Designing a minibinder against an archaeal putative ATP-dependent zinc protease domain-containing protein

Target sequence: MKPTIIGWREWCRLPELSRNPMLAKIDSGAWSNTIHAEEIEIIEGFPESIVKFRLENEQSWIERPLHRWRKVRPTSGQQVLRPTFLSTIEIAGHDHPRVEIALADRSKMKHRIILGRNFLRIGYIINPNRQCIHTMIRTKNRILISNDE

Starting binder: MTDEEFEEEFVDAMEEFSESYQRVQNFAENTSSPKIKKKLEELLELMQKTMKEMTAILKEFHKEADAKQ

Backbone model:
């Protein structure tokens, strides 16, 4: 399959999490994919624990199976443990199921979603001189960004 | 303003507009007034058209920037 060229920011959708598209920063300097969330809570249980959180400007609570804990090293600090979950990402006209996404408490991050090398290595090349090369056109009652289809 | 500054600022504006769209969706879902709800839904349709225009502007900007290459 030919690699898909994307800009250093692209609109994406995570249909299990929100009906609205979100602007993702494409960051080859990061390994992990990260989403900015509020009020992150772990509900321990059997056979699996649940991560519960809310996206900024969204009223609904989201519950996902906890996939694992990952150590992440922010540029300026000590390693932190972040919970992860699996989700579908729709970006650049492609659907990617079961993408591992780490949850971070947002307070100082500009971008809600960062897509790192773990995602990009599946078939993407970054054009750092462009943004939002792939756009989606909203349908009634949902925002869908589509490429010329 | 440079082409790079324009693109970044314009995309930032698109994101801010998308966030405002989400807030209007919340108002429409939470109002108990059918009249206000209908007007908010009409506003959402106008905001969708605005997003399409912003997208078209960015596509035209990219087309012009590519022609300079």
């Amino acid at each position: 399959m030919k690699p898909t060229i994307i800009g250093w920011r692209e609109w994406c959708r995570l249909p299990e999490l929100s009906r609205n598209p979100m602007l993702a920063k494409i960051d080859s300097g990061a390994w992990s994919n990260t989403i900015h969330a509020e009020e992150i809570e772990i509900i321990e249980g059997f056979p699996e624990s649940i991560v519960k959180f809310r996206l900024e400007n969204e009223q609904s609570w989201i519950e996902r199976p906890l996939h694992r804990w990952r150590k992440v090293r922010p540029t300026s600090g000590q390693q932190v443990l972040r919970p992860t979950f699996l989700s579908t990402i729709e970006i650049a006209g492609h659907d990617h199921p079961r993408v591992e996404i780490a949850l971070a408490d947002r307070s100082k991050m500009k971008h809600r979603i960062i897509l790192g090398r773990n995602f990009l290595r599946i078939g993407y090349i970054i054009n750092p001189n462009r943004q939002c090369i792939h756009t989606m056109i909203r349908t009634k009652n949902r925002i869908l960004i589509s490429n010329d289809e | 303003m440079t082409d790079e500054e324009f693109e970044e600022e314009f995309v930032d504006a698109m994101e801010e507009f998308s966030e405002s769209y989400q807030r209007v969706q919340n108002f429409a879902e939470n109002t108990s007034s059918p009249k206000i709800k209908k007007k908010l839904e009409e506003l959402l349709e106008l905001m969708q058209k605005t997003m399409k225009e912003m997208t078209a502007i960015l596509k035209e900007f990219h087309k012009e920037a590519d022609a300079k290459q």

All structures here are computed rather than measured, as is every verdict on whether a substitution strengthens binding, weakens it or leaves it alone.

The first candidate changes the binder's serine 18 to methionine, and predicted binding is stronger. In the first helix, serine lies against target Trp11, whereas methionine reaches target Pro21, and binder Met14 now meets Trp11. A longer, nonpolar side chain probably covers this hydrophobic patch better. This becomes the running best.

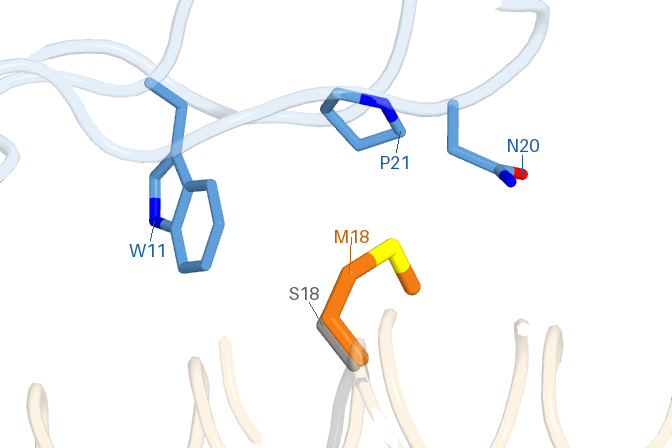
Serine 18 to methionine near target Trp11, Asn20 and Pro21, with the old side chain gray, the new one orange and target residues blue. Dashes in these pictures mark polar contacts in a single prediction; some don't hold up in repeat predictions, and the text doesn't count them.

With glutamate 7 to leucine and glutamine 25 to methionine, predicted affinity falls sharply. Binder Glu7 had rested against target Arg130 and hydrogen-bonded to the backbone of Gln131, while binder Gln25 bonded to target Asn20. Neither new side chain can make such bonds, and the model cannot place the binder reliably. Both substitutions are dropped.

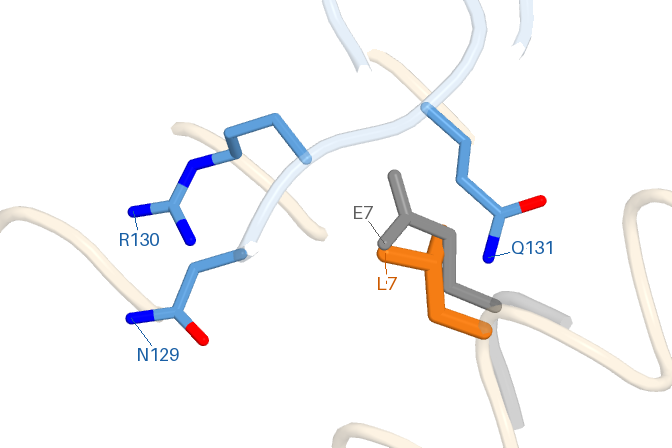
Glutamate 7 to leucine, beside target Asn129, Arg130 and Gln131.

Changing methionine 14 to leucine and glutamine 22 to leucine makes the binder far less likely to bind, by the model. Binder Met14 had covered target Trp11, and binder Gln22 only grazed target Asn20, Asn57 and Glu58. Branched leucine may fit the tryptophan poorly, but no dependable complex emerges to show which substitution matters. The running best stands.

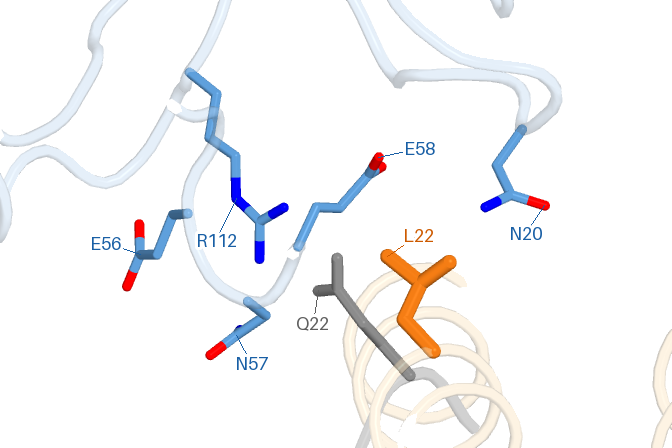
Glutamine 22 to leucine, near target Asn20, Asn57 and Glu58.

Glutamine 22 to asparagine leaves computed binding about level. The shorter amide forms a hydrogen bond to target Asn20, while binder Asn26 loses its bond to the backbone of target Asn57. Gain and loss may cancel, and glutamine stays.

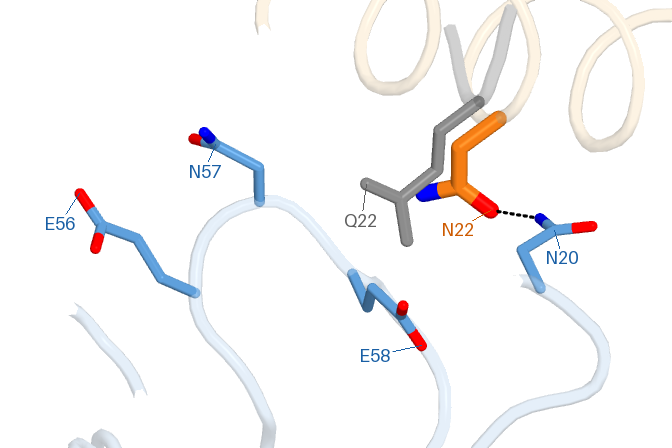
Glutamine 22 to asparagine, with target Asn20, Asn57 and Glu58.

When glutamine 25 to methionine is tried alone, the modelled interface deteriorates. Glutamine leans on target Arg19 and bonds to Asn20; methionine merely brushes them. Binder Gln22 takes up a bond to Asn20, but this polar loop seems to prefer a polar partner at 25 too. The candidate is rejected, and its smaller decline suggests that Leu7 added to the earlier one.

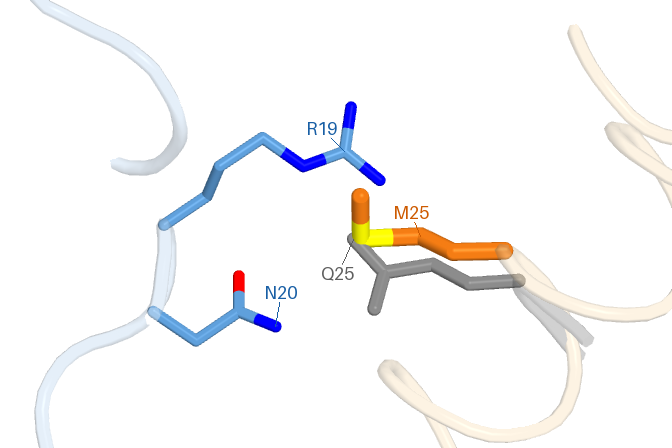
Glutamine 25 to methionine, next to target Arg19 and Asn20.

Predicted affinity rises with glutamate 8 to threonine and glutamine 48 to methionine. Binder position 8 exchanges contact with target Trp8 for a hydrogen bond to target Gln131, which suits a short hydroxyl side chain. In the second helix, position 48 goes from no lasting contact to a light touch on target Ile137. Binder Glu15 also gains contact with target Trp11. Either substitution could be responsible, and both enter the running best.

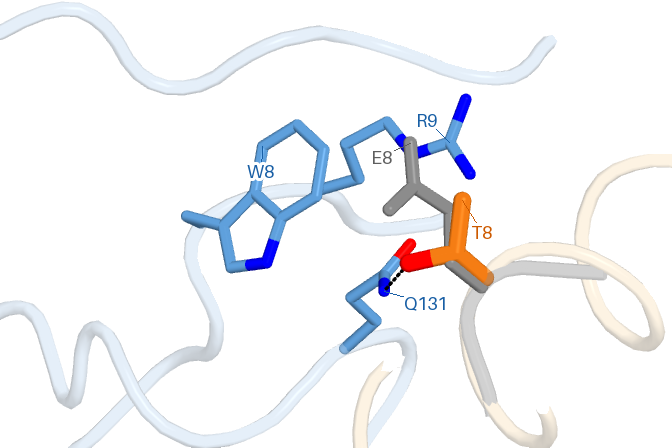
Glutamate 8 to threonine, among target Trp8, Arg9 and Gln131.

The next candidate pairs lysine 49 to aspartate with methionine 51 to phenylalanine, and computed binding goes down. Binder position 49 stays clear of the target either way, while position 51 shifts from target Met136 to Trp11. The rigid ring may fit between these strand residues less well than flexible methionine, though it is not tested alone. The pair is discarded.

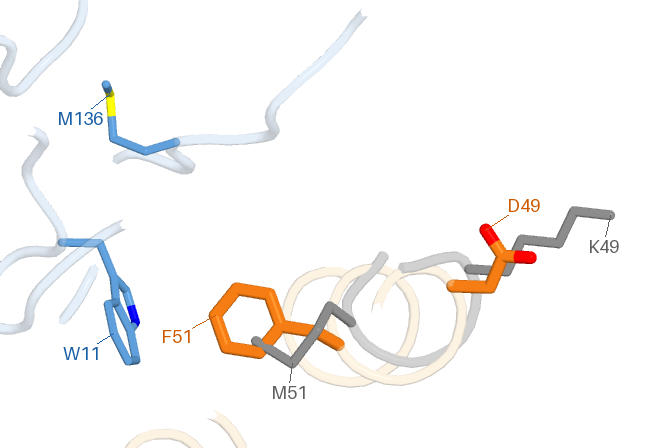
Methionine 51 to phenylalanine and lysine 49 to aspartate, with target Trp11 and Met136.

Aspartate 12 to tryptophan, glutamine 25 to tyrosine and leucine 58 to isoleucine together give much weaker predicted binding. They remove binder Asp12's salt bridges to target Arg9 and Lys110, replace the amide bonded to target Asn20, and reshape the side chain against target Cys132. Putting a bulky ring in place of an acid between positive charges is plausibly costly, but the binder's placement is too uncertain to tell. None is kept.

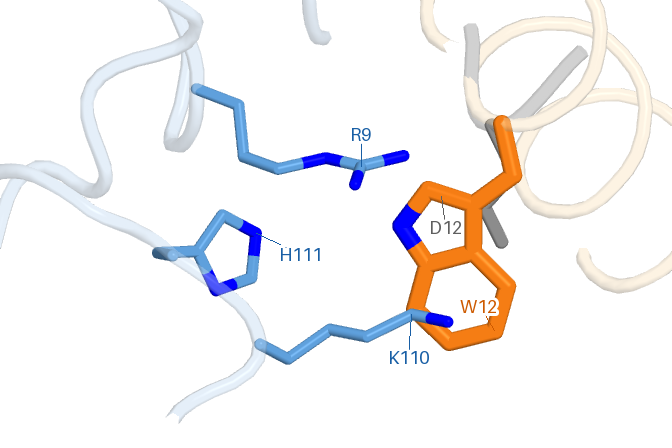
Aspartate 12 to tryptophan, by target Arg9, Lys110 and His111.

For glutamate 15 to serine with leucine 58 to asparagine, predicted affinity falls. Binder Glu15 lies along target Trp11 and Leu23, which serine scarcely reaches. Binder position 58 trades nonpolar contact with target Cys132 for a bond to its backbone. New hydrogen bonds, here and elsewhere, apparently do not repay the lost packing, so the running best is unchanged.

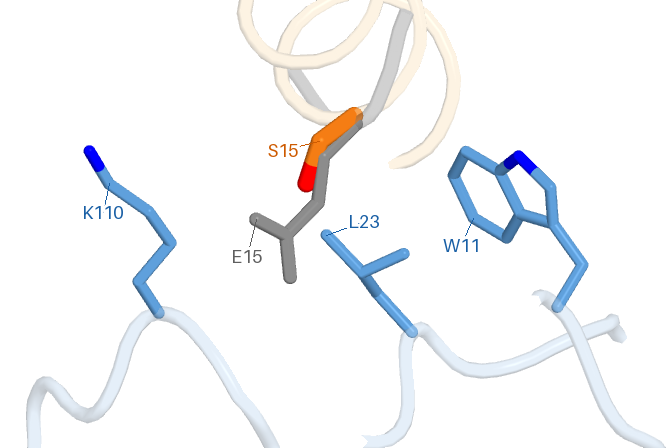
Glutamate 15 to serine, near target Trp11, Leu23 and Lys110.

Glutamate 15 to lysine and aspartate 66 to glutamate make little difference to the modelled interface. Binder Lys15 still lies against target Leu23, though not Trp11, hinting that length matters more than charge here. Binder position 66 loses its salt bridge to target Arg130, while binder Asn26 regains its bond to target Asn57. The effects could offset each other, and neither substitution is adopted.

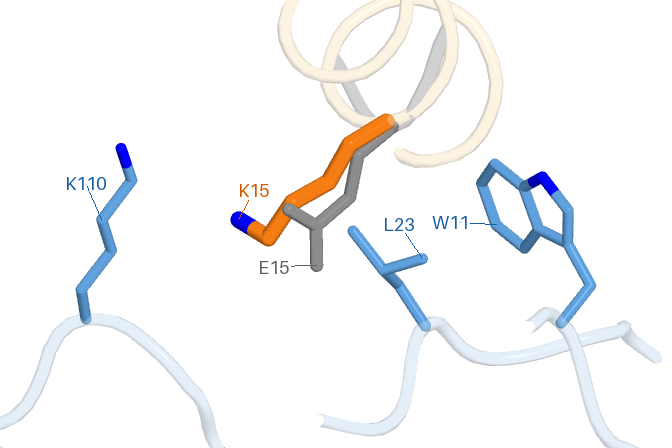
Glutamate 15 to lysine, shown with target Trp11, Leu23 and Lys110.

Computed binding drops steeply on changing threonine 8 to histidine and methionine 14 to valine. Histidine gives up the hydrogen bond to target Gln131 and rests on target Trp8. Valine still meets target Trp11 but has less reach, and binder Thr55 loses contact with target Thr135. This second large decline involving position 14 suggests methionine is useful there, without isolating it. The candidate is set aside.

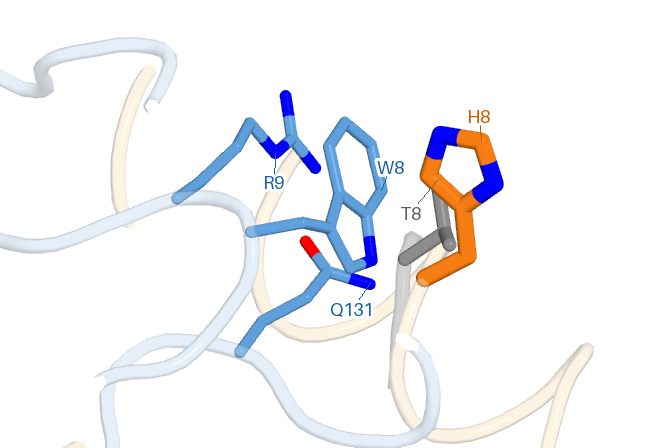
Threonine 8 to histidine, alongside target Trp8, Arg9 and Gln131.

A candidate with glutamine 22 to leucine and asparagine 26 to arginine is less likely to bind, by the model, and is not retained. Leucine keeps contact with target Asn20, and arginine keeps contact with target Gln59 while adding a bond to the backbone of target Asn57. These contacts do not explain the decline.

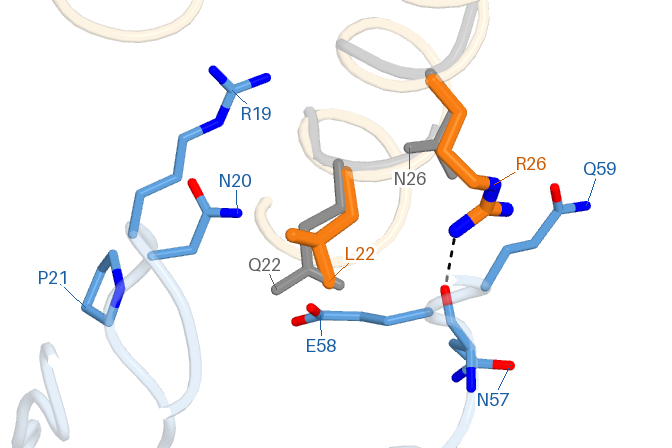
Glutamine 22 to leucine and asparagine 26 to arginine, facing target Asn20, Asn57, Glu58 and Gln59.

With glutamate 19 to asparagine, lysine 49 to aspartate and lysine 52 to leucine, the modelled interface improves. Binder position 19 swaps a faint contact with target Arg112 for one with Asn57. Where lysine 52 met only target Ile137, leucine spreads across Met136, Ile137 and Arg138, and binder Asp49 now forms a salt bridge to that arginine. Removing both lysines may make this hydrophobic, positively charged strand easier to approach, since Asp49 made no contact in the earlier candidate that kept Lys52. All three join the running best.

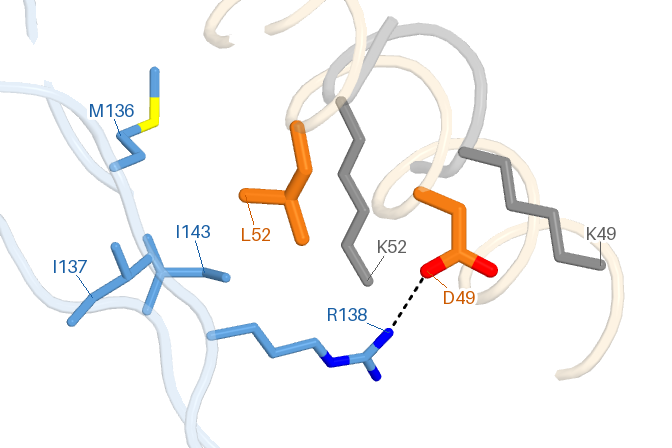
Lysine 52 to leucine and lysine 49 to aspartate, with target Met136, Ile137, Arg138 and Ile143.

Predicted binding is far weaker after glutamate 7 to glutamine, glutamine 22 to threonine and histidine 62 to asparagine. Binder Gln7 bonds to the backbone of target Asn129 and Gln131 but no longer lies against Arg130, and binder Asn62 lacks histidine's bond to the Gln131 backbone. Binder position 22 leaves target Asn57 and Glu58 for a bond to Asn20. A looser hold on the Arg130 loop is one likely cause, and all three are abandoned.

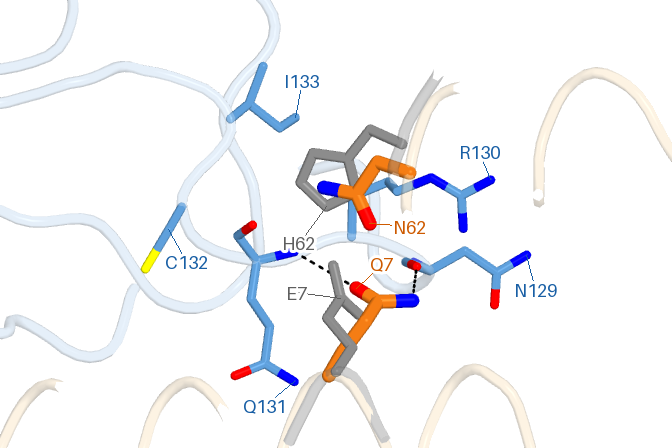
Glutamate 7 to glutamine and histidine 62 to asparagine, around target Asn129, Arg130 and Gln131.

Valine 11 to alanine lowers predicted affinity. The binder's valine nestles among target Arg9, Leu23, Gln131 and Cys132, whereas alanine reaches only Gln131. Binder Met51 also loses target Trp11. A lone methyl group probably leaves this hollow underfilled, so valine remains.

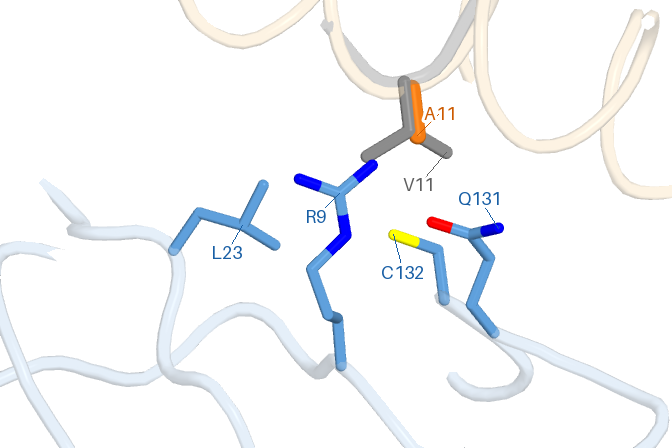
Valine 11 to alanine, amid target Arg9, Leu23, Gln131 and Cys132.

On changing lysine 59 to tyrosine and histidine 62 to phenylalanine, the modelled interface deteriorates severely. Binder Lys59 had contacted target Thr135 and paired with Asp148; tyrosine only skims the target from Cys132 to Thr135. Phenylalanine stays against target Arg130 but cannot make histidine's bond to the Gln131 backbone, and binder Glu7 loses its hold on both residues. This region appears to need polar groups more than aromatic bulk. The running best holds.

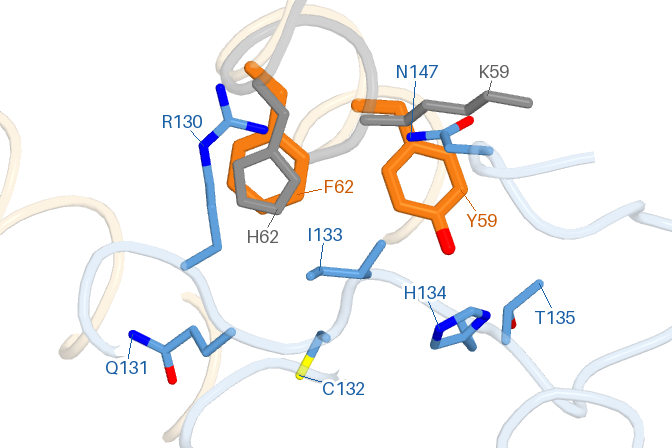
Histidine 62 to phenylalanine and lysine 59 to tyrosine, along target Arg130 to Thr135.

Tyrosine 21 to aspartate sends computed binding down. Aspartate hydrogen-bonds to target Asn20, where the ring simply rested, but the bond from binder Gln22 to target Glu58 disappears, as does the salt bridge from binder Glu29 to target Arg19. The new bond seems to come at its neighbours' expense, and the substitution is dropped.

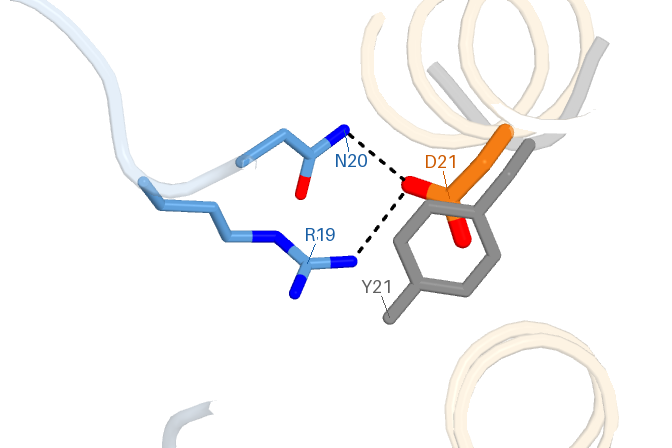
Tyrosine 21 to aspartate, close to target Arg19 and Asn20.

Tyrosine 21 to isoleucine with threonine 55 to asparagine makes the binder more likely to bind, by the model. Isoleucine hardly meets target Asn20. Binder position 55 moves from target Thr135 to Met136, where the amide bonds to the strand's backbone. Nearby, binder Glu45, Met48 and Met51 gain contacts with target Arg138, Asn141 and Ile143 respectively. A better-seated second helix may explain the gain, although neither substitution is tested alone. This is the new running best.

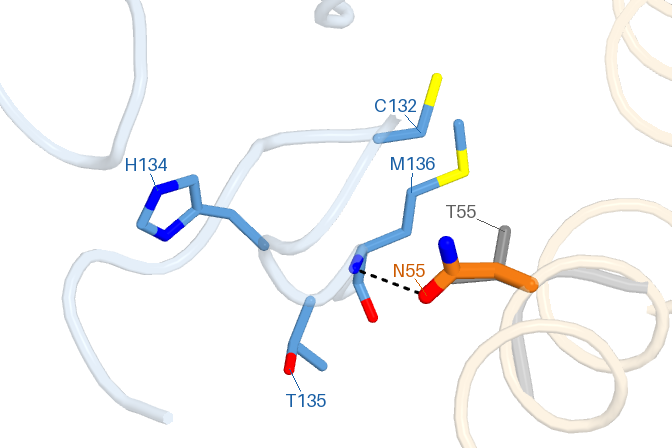
Threonine 55 to asparagine, beside target His134, Thr135 and Met136.

Combining glutamate 7 to histidine, glutamine 22 to arginine and aspartate 66 to methionine brings a large fall in predicted affinity. Binder Arg22 adds a salt bridge to target Glu58 and a bond to the backbone of target Pro21. However, His7 meets only target Gln131 and Met66 leaves the interface, so target Arg130 loses both neighbouring acids. Binder Asn55 and Lys59 also lose their bonds to the target backbone. These losses presumably outweigh the gains, and the candidate is rejected.

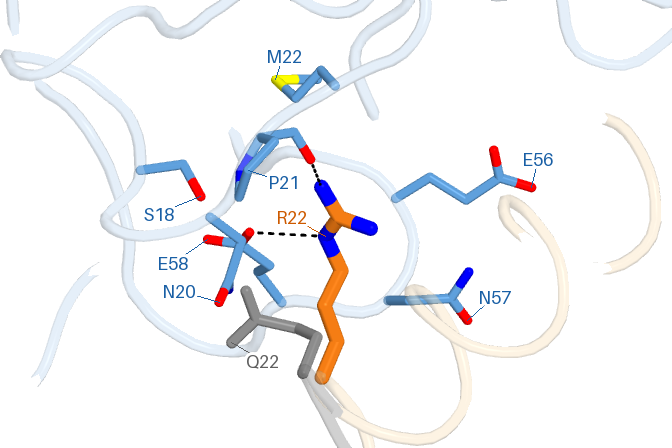
Glutamine 22 to arginine, near target Asn20, Pro21, Asn57 and Glu58.

The best design overall is the candidate that introduced Ile21 and Asn55, which also carries Thr8, Met18, Asn19, Met48, Asp49 and Leu52. Its interface is modelled with confidence, and its predicted binding is far stronger than that of the starting binder.

Final binder: MTDEEFETEFVDAMEEFMNSIQRVQNFAENTSSPKIKKKLEELLELMMDTMLEMNAILKEFHKEADAKQ

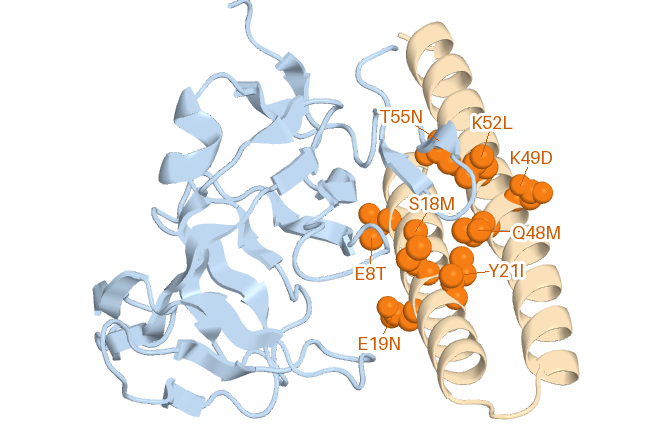
The whole final complex, with the target pale blue, the binder pale orange and side chains that differ from the start as orange spheres.

The predictions favor nonpolar side chains with enough reach to cover the target's hydrophobic surface. Binder Val11 fills the hollow by target Leu23 and Cys132, binder Met14 and Met18 cover target Trp11 and Pro21, and binder Met48, Met51 and Leu52 meet the strands bearing target Met136, Ile137 and Ile143. Single substitutions directly support valine at 11 and methionine at 18.

Around that core, the predictions favor matched polar partners. Acids at binder positions 7 and 66 face target Arg130, one at 12 faces Arg9 and Lys110, one at 29 faces Arg19, and those at 45 and 49 face Arg138. Hydrogen bonds run from binder Thr8 and His62 to target Gln131, from binder Gln25 to target Asn20, and from binder Asn55 and Lys59 to the target backbone at Met136 and Ile133.

The model disfavors shrinking binder Val11, placing aspartate at 21 and making 25 nonpolar. Every candidate that replaces binder Glu7, Met14 or His62 fares much worse in prediction, though always alongside other substitutions. An added hydrogen bond or salt bridge is not expected to help if existing packing and polar contacts are given up to make it.